Designing a small binder for the flagellar protein FliS

An arginine stands out on one helix of FliS from Nostoc, a long, positively charged side chain among leucines and valines. This protein is our target, and the binder is a 69-residue minibinder made of two helices joined by a loop. Every structure and effect described here is predicted, and none rests on a binding measurement.

Target sequence: MNDFTQTFLLRQEAQANLDNLVSNLQTIQTLLQEGQSPTIENIIKESIYLIEKIMPNLAFDNALKLTYLVRFLVNCLLDLETISSDTDKINQTIQEITIWHDTVITIFQSN

Starting binder: MSSLRERIRRVIRKGFSAFRAILDGEEEARGSSPSSSLERRERLRRYADERQKELLEALKEGWEKKQRQ

The two are predicted to dock like this:
């Protein structure tokens, strides 16, 4: 396989993983408002797999940011029952996800 | 260049395997018990903190070697 074809496939895979991560963050927000906790669990797990695939392609500063995103997602999972039962915590979590959503988009645009 | 990128991938894979183990453990506990113990979640939180610290240090070392190359 020549270098052009391999580079093109890697870019297509990275773009797809990034698009899916952005979509997953938006989906978590929607599901938190709707109270569908078991589905959120699966979306968090998928999001962490996507970050693992994306991270090696980033500059160190951006990779560092995504490490903190993974930690945030793990905390959301551990605290999911508590968050889901408290409207203020739901709203706070949605705000944090919005910030992360914008951060991920900025990382993608700065490459 | 490509072998250095593979080293960085290995560091990431190792660190993320710890986070995945936390997620798998929480999914299994939720399926068998509707309420999780506070003690278990706090233990997993501390475990996650330690694994994140290790991942960050390994990433820093990997990127520092990249700058020297």
């Amino acid at each position: 396989m020549n270098d052009f074809t391999q580079t093109f496939l890697l870019r297509q895979e990275a773009q797809a993983n990034l698009d899916n991560l952005v979509s997953n963050l938006q989906t978590i927000q929607t599901l938190l408002q709707e109270g569908q906790s078991p589905t959120i669990e699966n979306i968090i797990k998928e999001s962490i797999y996507l970050i693992e695939k994306i991270m090696p392609n980033l500059a160190f500063d951006n990779a560092l940011k995504l490490t903190y995103l993974v930690r945030f997602l793990v905390n959301c999972l551990l605290d999911l029952e508590t968050i889901s039962s408290d409207t203020d915590k739901i709203n706070q979590t949605i705000q944090e996800i919005t910030i992360w959503h914008d951060t991920v988009i900025t990382i993608f645009q700065s490459n | 260049m490509s072998s250095l990128r593979e080293r960085i991938r290995r560091v990431i894979r190792k660190g993320f395997s710890a986070f995945r183990a936390i997620l798998d453990g929480e999914e299994e506990a939720r399926g068998s018990s509707p309420s999780s113990s506070l003690e278990r979640r706090e233990r997993l939180r501390r475990y996650a903190d330690e694994r994140q610290k290790e991942l960050l240090e390994a990433l820093k070392e990997g990127w520092e070697k990249k700058q020297r190359q």

That arginine is the target's Arg71. The binder's second helix runs past it, while the first lies across the target's Ile48, Met55, Val70 and Val74. Each round makes substitutions in the binder and compares the result with the reference, the best design so far.

We want a binder at least as good as the reference. Does Arg45 to Met clear that bar? No, it is predicted to fall far short. The binder's Arg45, on the second helix, forms a salt bridge with the target's Asp79, and its backbone hydrogen-bonds to the target's Arg71. With methionine, no reliable complex emerges. Methionine is long but uncharged, so the missing partner for Asp79 is a likely cause.

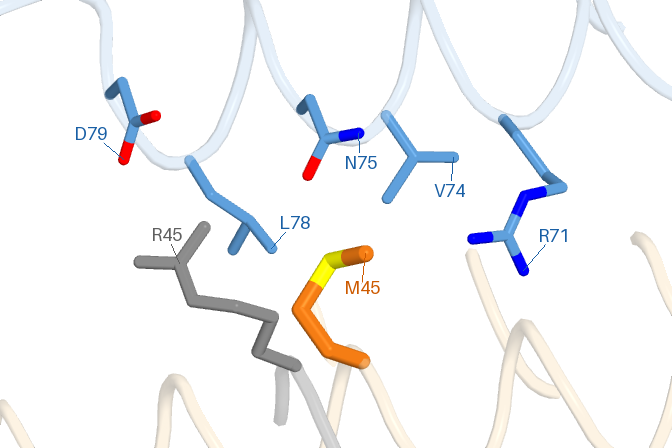
Arg45 to Met near the target's Arg71 and Asp79, with the old side chain gray, the new one orange and target residues blue. Dashes in these pictures mark polar contacts in a single prediction; some don't hold up in repeat predictions, and the text doesn't count them.

Is binding tighter or looser after Arg45 to Lys? Tighter, by prediction. Lysine keeps the salt bridge and the backbone hydrogen bond. Elsewhere, the binder's Ile22 gains packing on the target's Leu78, and the binder's Gln52 hydrogen-bonds to the backbone of the target's Thr67. A slimmer positive side chain may let the helices settle more closely. This variant becomes the reference.

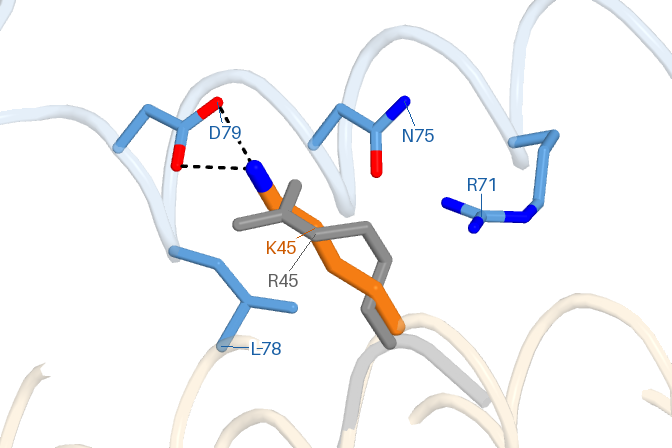
Arg45 to Lys with the target's Arg71, Asn75, Leu78 and Asp79.

How do Ile12 to Leu and Leu23 to Val together alter the interaction? They greatly diminish it in the model. On the first helix, Ile12 rests on the target's Glu52, Met55 and Pro56, and Leu23 on the target's Lys45, Ile48 and Leu77. The variant has no dependable placement. Both substitutions stay hydrophobic, which suggests that shape matters, though either could be responsible.

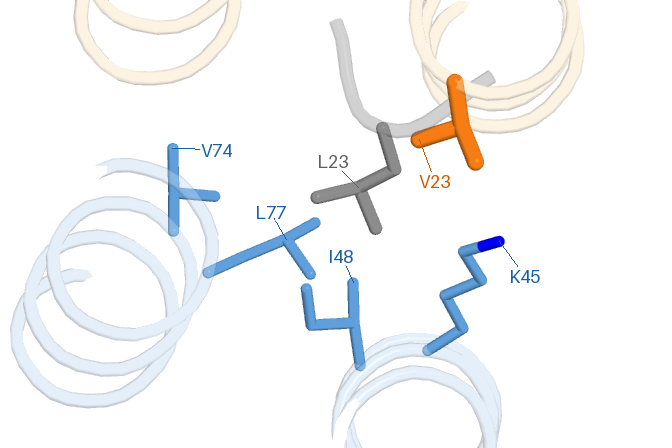
Leu23 to Val with the target's Lys45, Ile48, Val74 and Leu77.

Is it true that Ile22 to Trp with Trp63 to Leu would impair recognition? True, the predicted impairment is severe. The binder's Ile22 touches the target's Leu78, and its Trp63, late in the second helix, lies against the target's Phe60. After the change, the binding pose is uncertain. Added bulk at one site or a lost aromatic surface at the other could explain this.

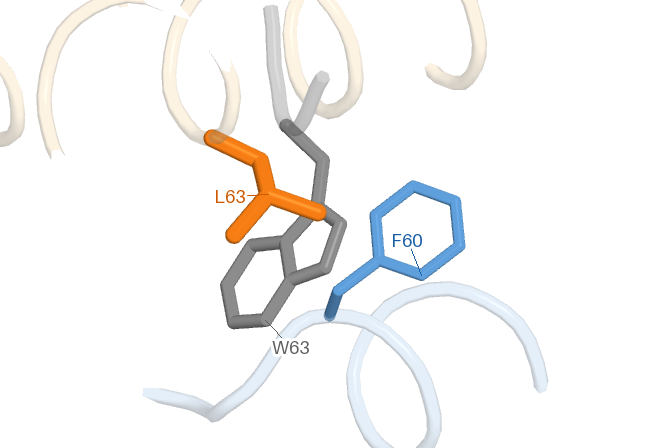
Trp63 to Leu beside the target's Phe60.

Would a variant with Arg20 to Leu and Leu23 to Tyr outcompete the reference? No, it is expected to lose by a wide margin. The binder's position 20 trades a salt bridge with the target's Glu52 for packing on Ile48. Tyr23 hydrogen-bonds to the target's Glu41 and touches Lys45, Leu77 and Leu78, but gives up Ile48. The binder's Phe19 also leaves the target's Val70 and picks up Leu78. The new contacts apparently cannot repay the disturbance, and neither substitution can be singled out.

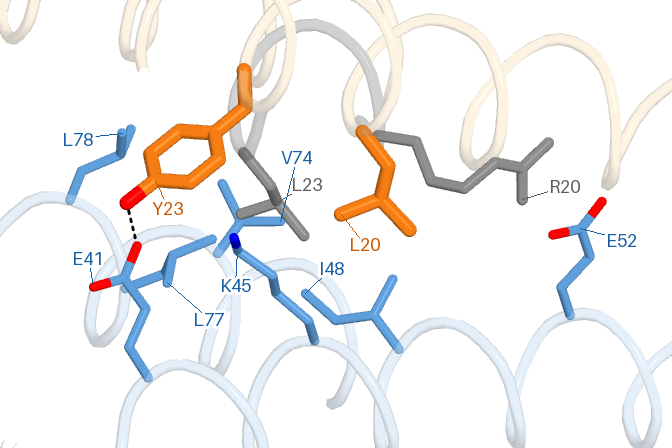
Arg20 to Leu and Leu23 to Tyr with the target's Glu41, Lys45, Ile48, Glu52, Leu77 and Leu78.

How would binding shift if the binder took on Phe19 to Leu? It is predicted to weaken sharply. Phe19, midway along the first helix, covers the target's Val70 and Val74, whereas the leucine variant finds no convincing fit. Leucine is probably too small to replace a broad ring over these short hydrophobic side chains.

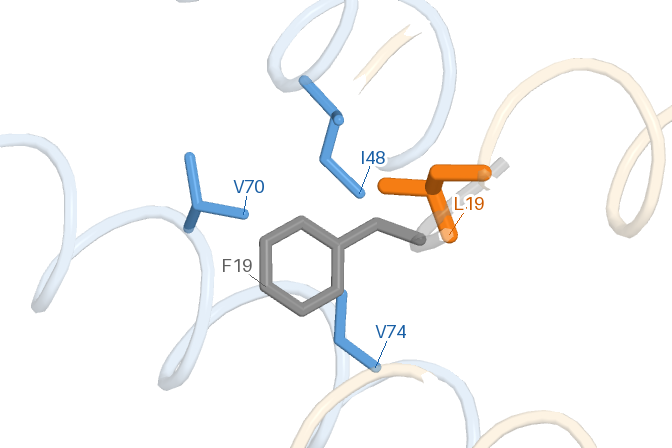
Phe19 to Leu with the target's Ile48, Val70 and Val74.

Does Gly15 to Phe at least match the reference? No, the prediction puts it far behind. Gly15, on the first helix, has no steady target contact. Phenylalanine reaches the target's Val70, but the binder's Glu26 loses the target's Leu77, and its Leu56 loses the target's Tyr68. A ring where there was no side chain may disturb how the helices sit.

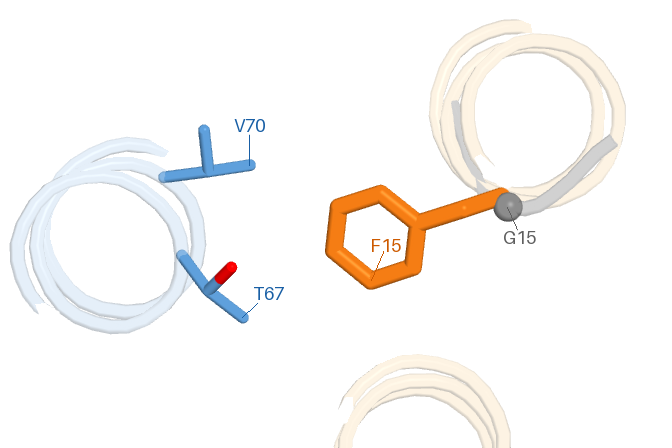
Gly15 to Phe with the target's Thr67 and Val70.

Does Asp24 to Glu make binding tighter or looser? Looser, according to the model. The binder's Asp24, on the first helix, only grazes the target's Lys45, and glutamate keeps no lasting contact. The charge is unchanged, so the extra length may place it less well, though so faint a contact explains little.

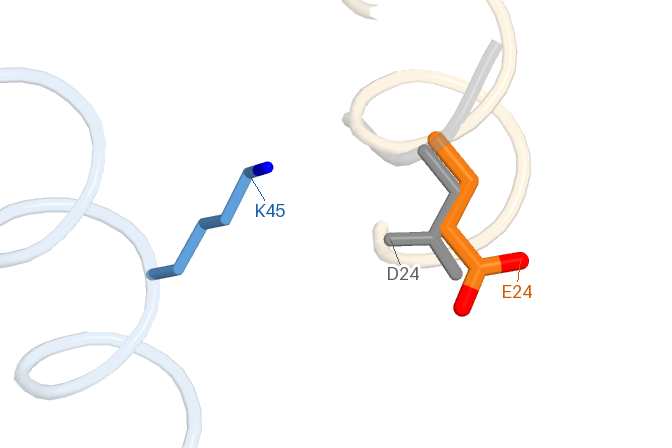
Asp24 to Glu beside the target's Lys45.

What does Arg30 to Ala do to the interaction? It leaves the predicted interaction about the same. Alanine removes a salt bridge from the binder's loop to the target's Glu41. The binder's Glu26 also loses the target's Leu77 and Leu78, and its Glu27 loses a salt bridge with the target's Lys45. These peripheral contacts seem to contribute little, perhaps because water competes for exposed charges. The reference keeps Arg30.

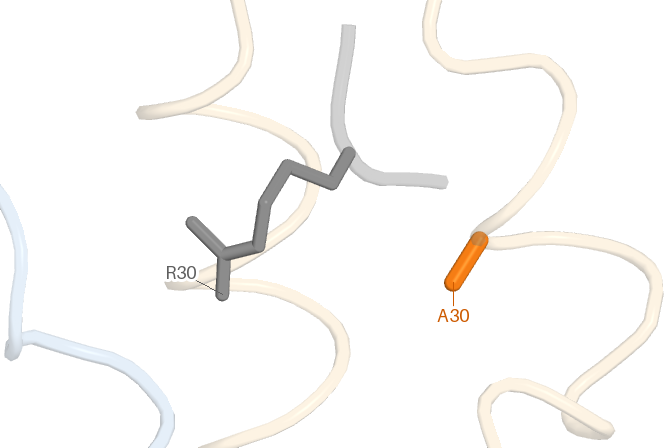
Arg30 to Ala, with the old binder laid onto the new pose and no target residue close enough to draw.

Would it be true to say that Leu23 to Glu impairs recognition? Yes, recognition is predicted to suffer badly. The binder's Leu23 sits against the target's Ile48, Leu77 and Lys45, and with glutamate the model cannot place the binder with confidence. Despite the nearby lysine, this spot is largely hydrophobic, and burying a negative charge there is probably costly.

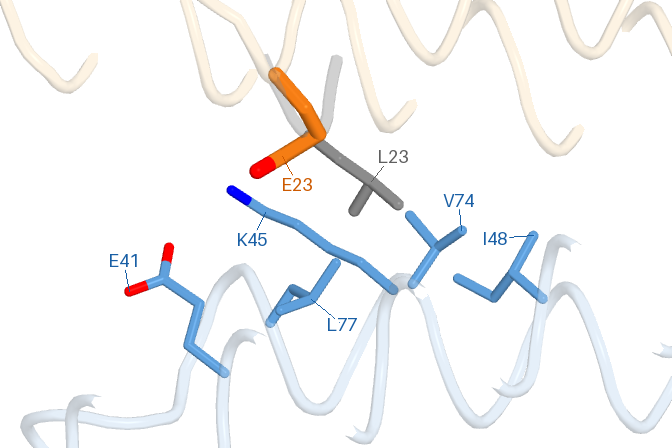
Leu23 to Glu with the target's Glu41, Lys45, Ile48, Val74 and Leu77.

Would Arg41 to Met with Leu59 to Tyr beat the reference to the target? No, it is expected to lose heavily. On the second helix, Arg41 leans on the target's Leu78 and hydrogen-bonds to its backbone, while Leu59 brushes the target's Met55, Phe60 and Thr67. No trustworthy pose results. Methionine cannot make that hydrogen bond and tyrosine may crowd its neighbours, but the two effects cannot be separated.

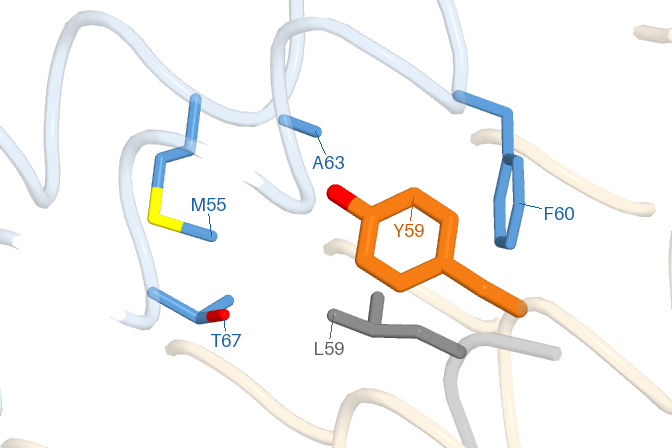
Leu59 to Tyr with the target's Met55, Phe60, Ala63 and Thr67.

Which way would binding move with Asp49 to Glu and Trp63 to Val? It would weaken greatly, the model suggests. The binder's Asp49 forms a salt bridge with the target's Arg71, and its Trp63 meets the target's Phe60. The variant has no well-defined bound position. A longer acid may misplace the bridge, or valine may cover too little of Phe60.

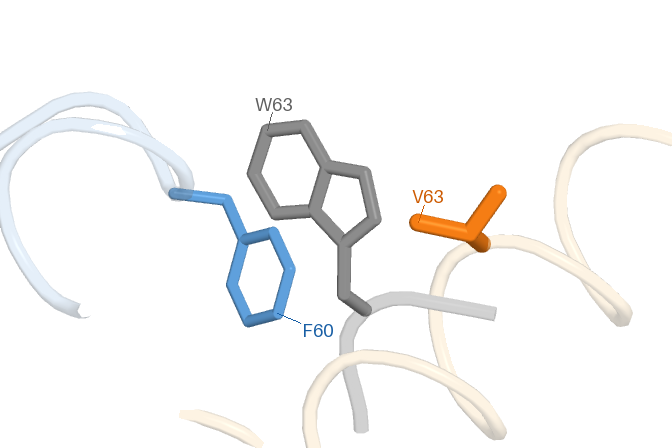
Trp63 to Val beside the target's Phe60, with the variant laid onto the earlier design's pose.

Does a binder with Phe16 to Tyr and Lys45 to Glu hold its own against the reference? No, it is predicted to fall far below it. The binder's Phe16 nestles among the target's Ile48, Ile51, Glu52, Met55 and Val70, and its Lys45 pairs with the target's Asp79. The new complex is too uncertain to read. Glutamate would be expected to repel Asp79, in keeping with the methionine result, but a hydroxyl in the hydrophobic pocket could also hurt.

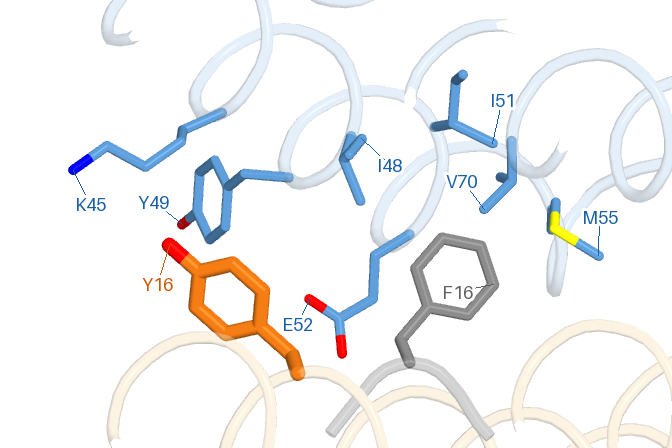
Phe16 to Tyr with the target's Ile48, Ile51, Glu52, Met55 and Val70.

Should we expect tighter or looser binding after Leu59 to Val? Much looser, in the prediction. Leucine's light touch on the target's Met55, Phe60 and Thr67 becomes valine packing on Phe60. The binder's Leu23 gains a backbone hydrogen bond to the target's Lys45, while its Glu26 and Glu27 lose contacts. Those same losses were harmless with Arg30 to Ala, so the contacts do not explain the drop. Valine's poorer fit in a helix may contribute.

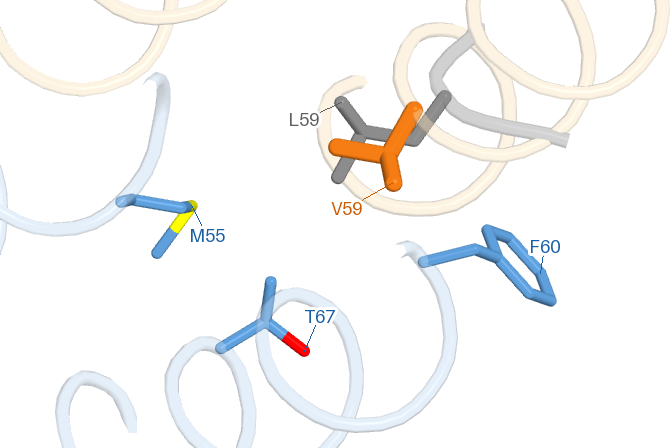
Leu59 to Val with the target's Met55, Phe60 and Thr67.

How does Ile12 to Trp affect the interaction? The modelled interaction is much diminished. The binder's Ile12 fits against the target's Glu52, Met55 and Pro56, and tryptophan leaves no credible docked arrangement. Its large, rigid ring system probably cannot fit a space suited to isoleucine.

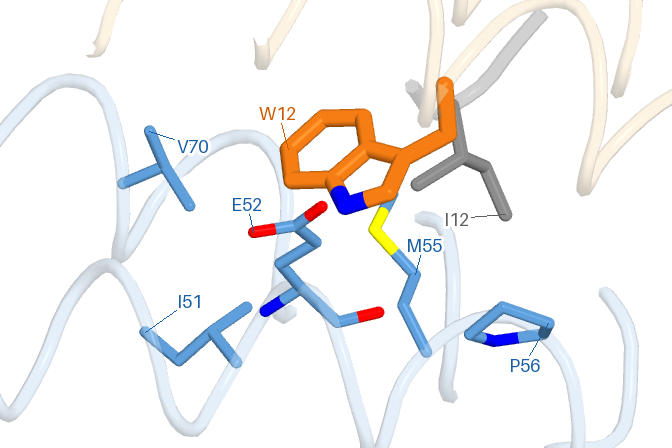
Ile12 to Trp with the target's Ile51, Glu52, Met55, Pro56 and Val70.

Is it true that Glu27 to Ile with Trp63 to Tyr would impair recognition? Not true; recognition is predicted to improve. At the end of the first helix, position 27 exchanges a salt bridge with the target's Lys45 for packing on Glu41, Lys45 and Leu77. Tyr63 keeps the target's Phe60, adds Ala59 and Ala63, and hydrogen-bonds to the backbone of Leu58. Tyrosine offers a ring together with a hydroxyl, and isoleucine suits a hydrophobic rim, so either or both may help. Both pass into the new reference.

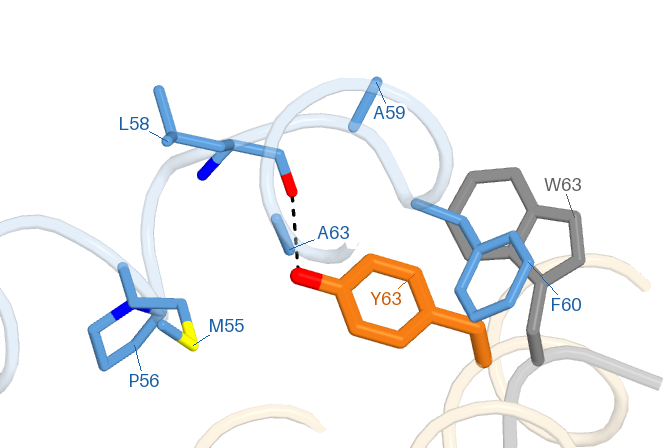
Trp63 to Tyr with the target's Leu58, Ala59, Phe60 and Ala63.

Would the Glu26 to Phe variant outcompete the reference? Yes, the model suggests it would. The binder's position 26 touches the target's Leu77 and Leu78 before and after, but a hydrophobic ring plausibly suits these leucines better than an acid does. The binder's Leu23 gains the target's Leu78 as its Ile22 lets go of it, and its Ile27 loses the target's Glu41. Phe26 is carried forward in the reference.

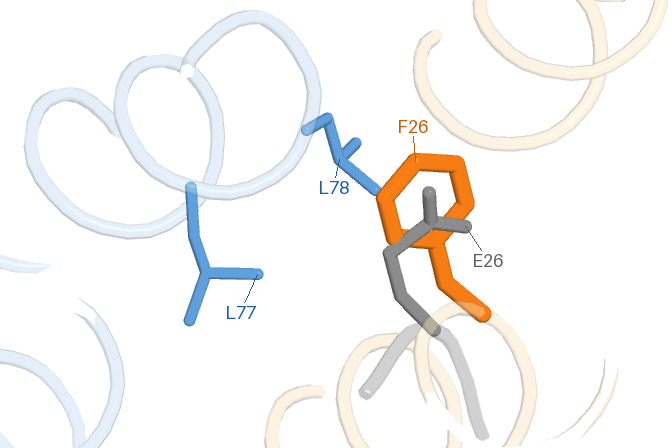
Glu26 to Phe with the target's Leu77 and Leu78.

How would binding shift with Gly15 to Phe and Gly62 to Ala? It is expected to weaken. Neither binder position touches the target steadily, before or after, so the contacts offer no explanation. Phe15 was unfavorable on its own earlier and may again disturb the helices, but the part played by Ala62 is unknown.

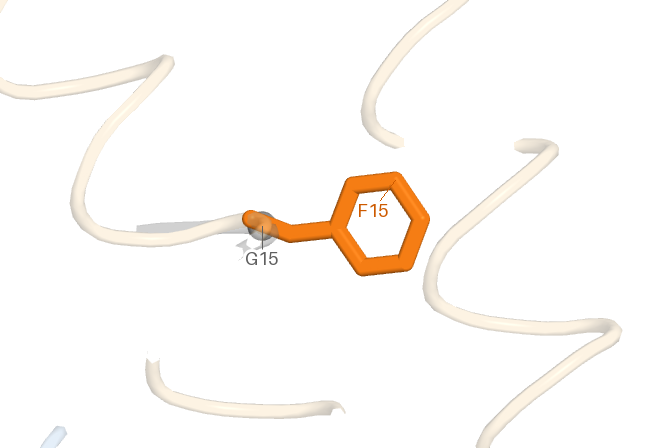
Gly15 to Phe, with no target residue close enough to draw.

Is Glu42 to Leu at least as good as the reference? Yes, it is predicted to be roughly equal. Neither side chain at this position on the second helix keeps contact with the target, which probably explains the indifference. The reference keeps Glu42.

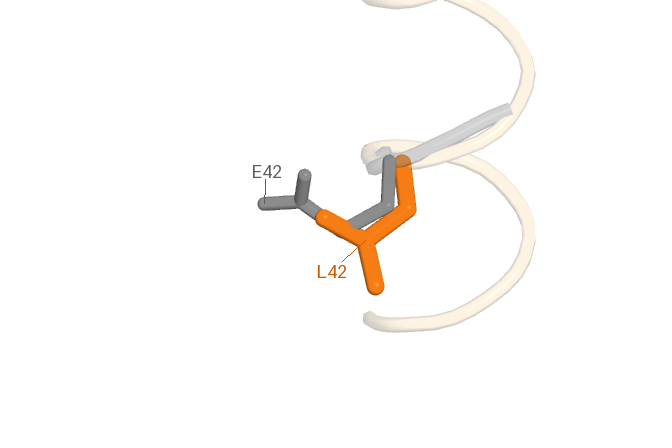
Glu42 to Leu, with no target residue close enough to draw.

The best design overall carries Glu26 to Phe, Glu27 to Ile, Arg45 to Lys and Trp63 to Tyr. Its interface is modelled with confidence, and it is predicted to bind far better than the starting binder.

Final binder: MSSLRERIRRVIRKGFSAFRAILDGFIEARGSSPSSSLERRERLKRYADERQKELLEALKEGYEKKQRQ

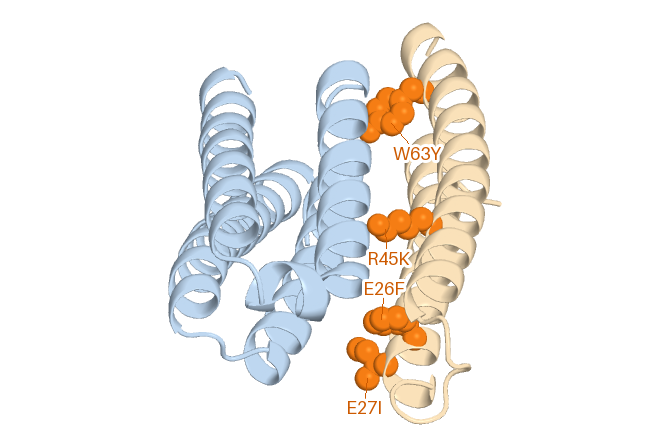
The whole final complex, with the target pale blue, the binder pale orange and the side chains that differ from the start as orange spheres.

What does this target want from a binder? The predictions favor a closely fitted hydrophobic face on the first helix: Ile12 against the target's Met55 and Pro56, Phe16 among Ile48, Ile51 and Met55, and Phe19 over Val70 and Val74. The binder's Leu23, Phe26 and Ile27 extend that face to the target's Leu77 and its neighbours.

On the second helix, they favor a positive charge at position 45, preferably lysine, facing the target's Asp79. The best design also keeps Asp49 opposite the target's Arg71 and Leu59 near its Phe60, with Tyr63 reaching Phe60 and the backbone of Leu58. The support for Phe16, Ile27, Asp49 and Tyr63 is less direct, because these positions were only changed alongside others.

The predictions argue against bulky rings at binder positions 12 and 15, shrinking Phe19 or Leu59, lengthening Asp24, putting an acid at 23, and removing the positive charge at 45. Positions 30 and 42 appear more forgiving. Overall they favor keeping the central fit intact and adding hydrophobic cover at its rim.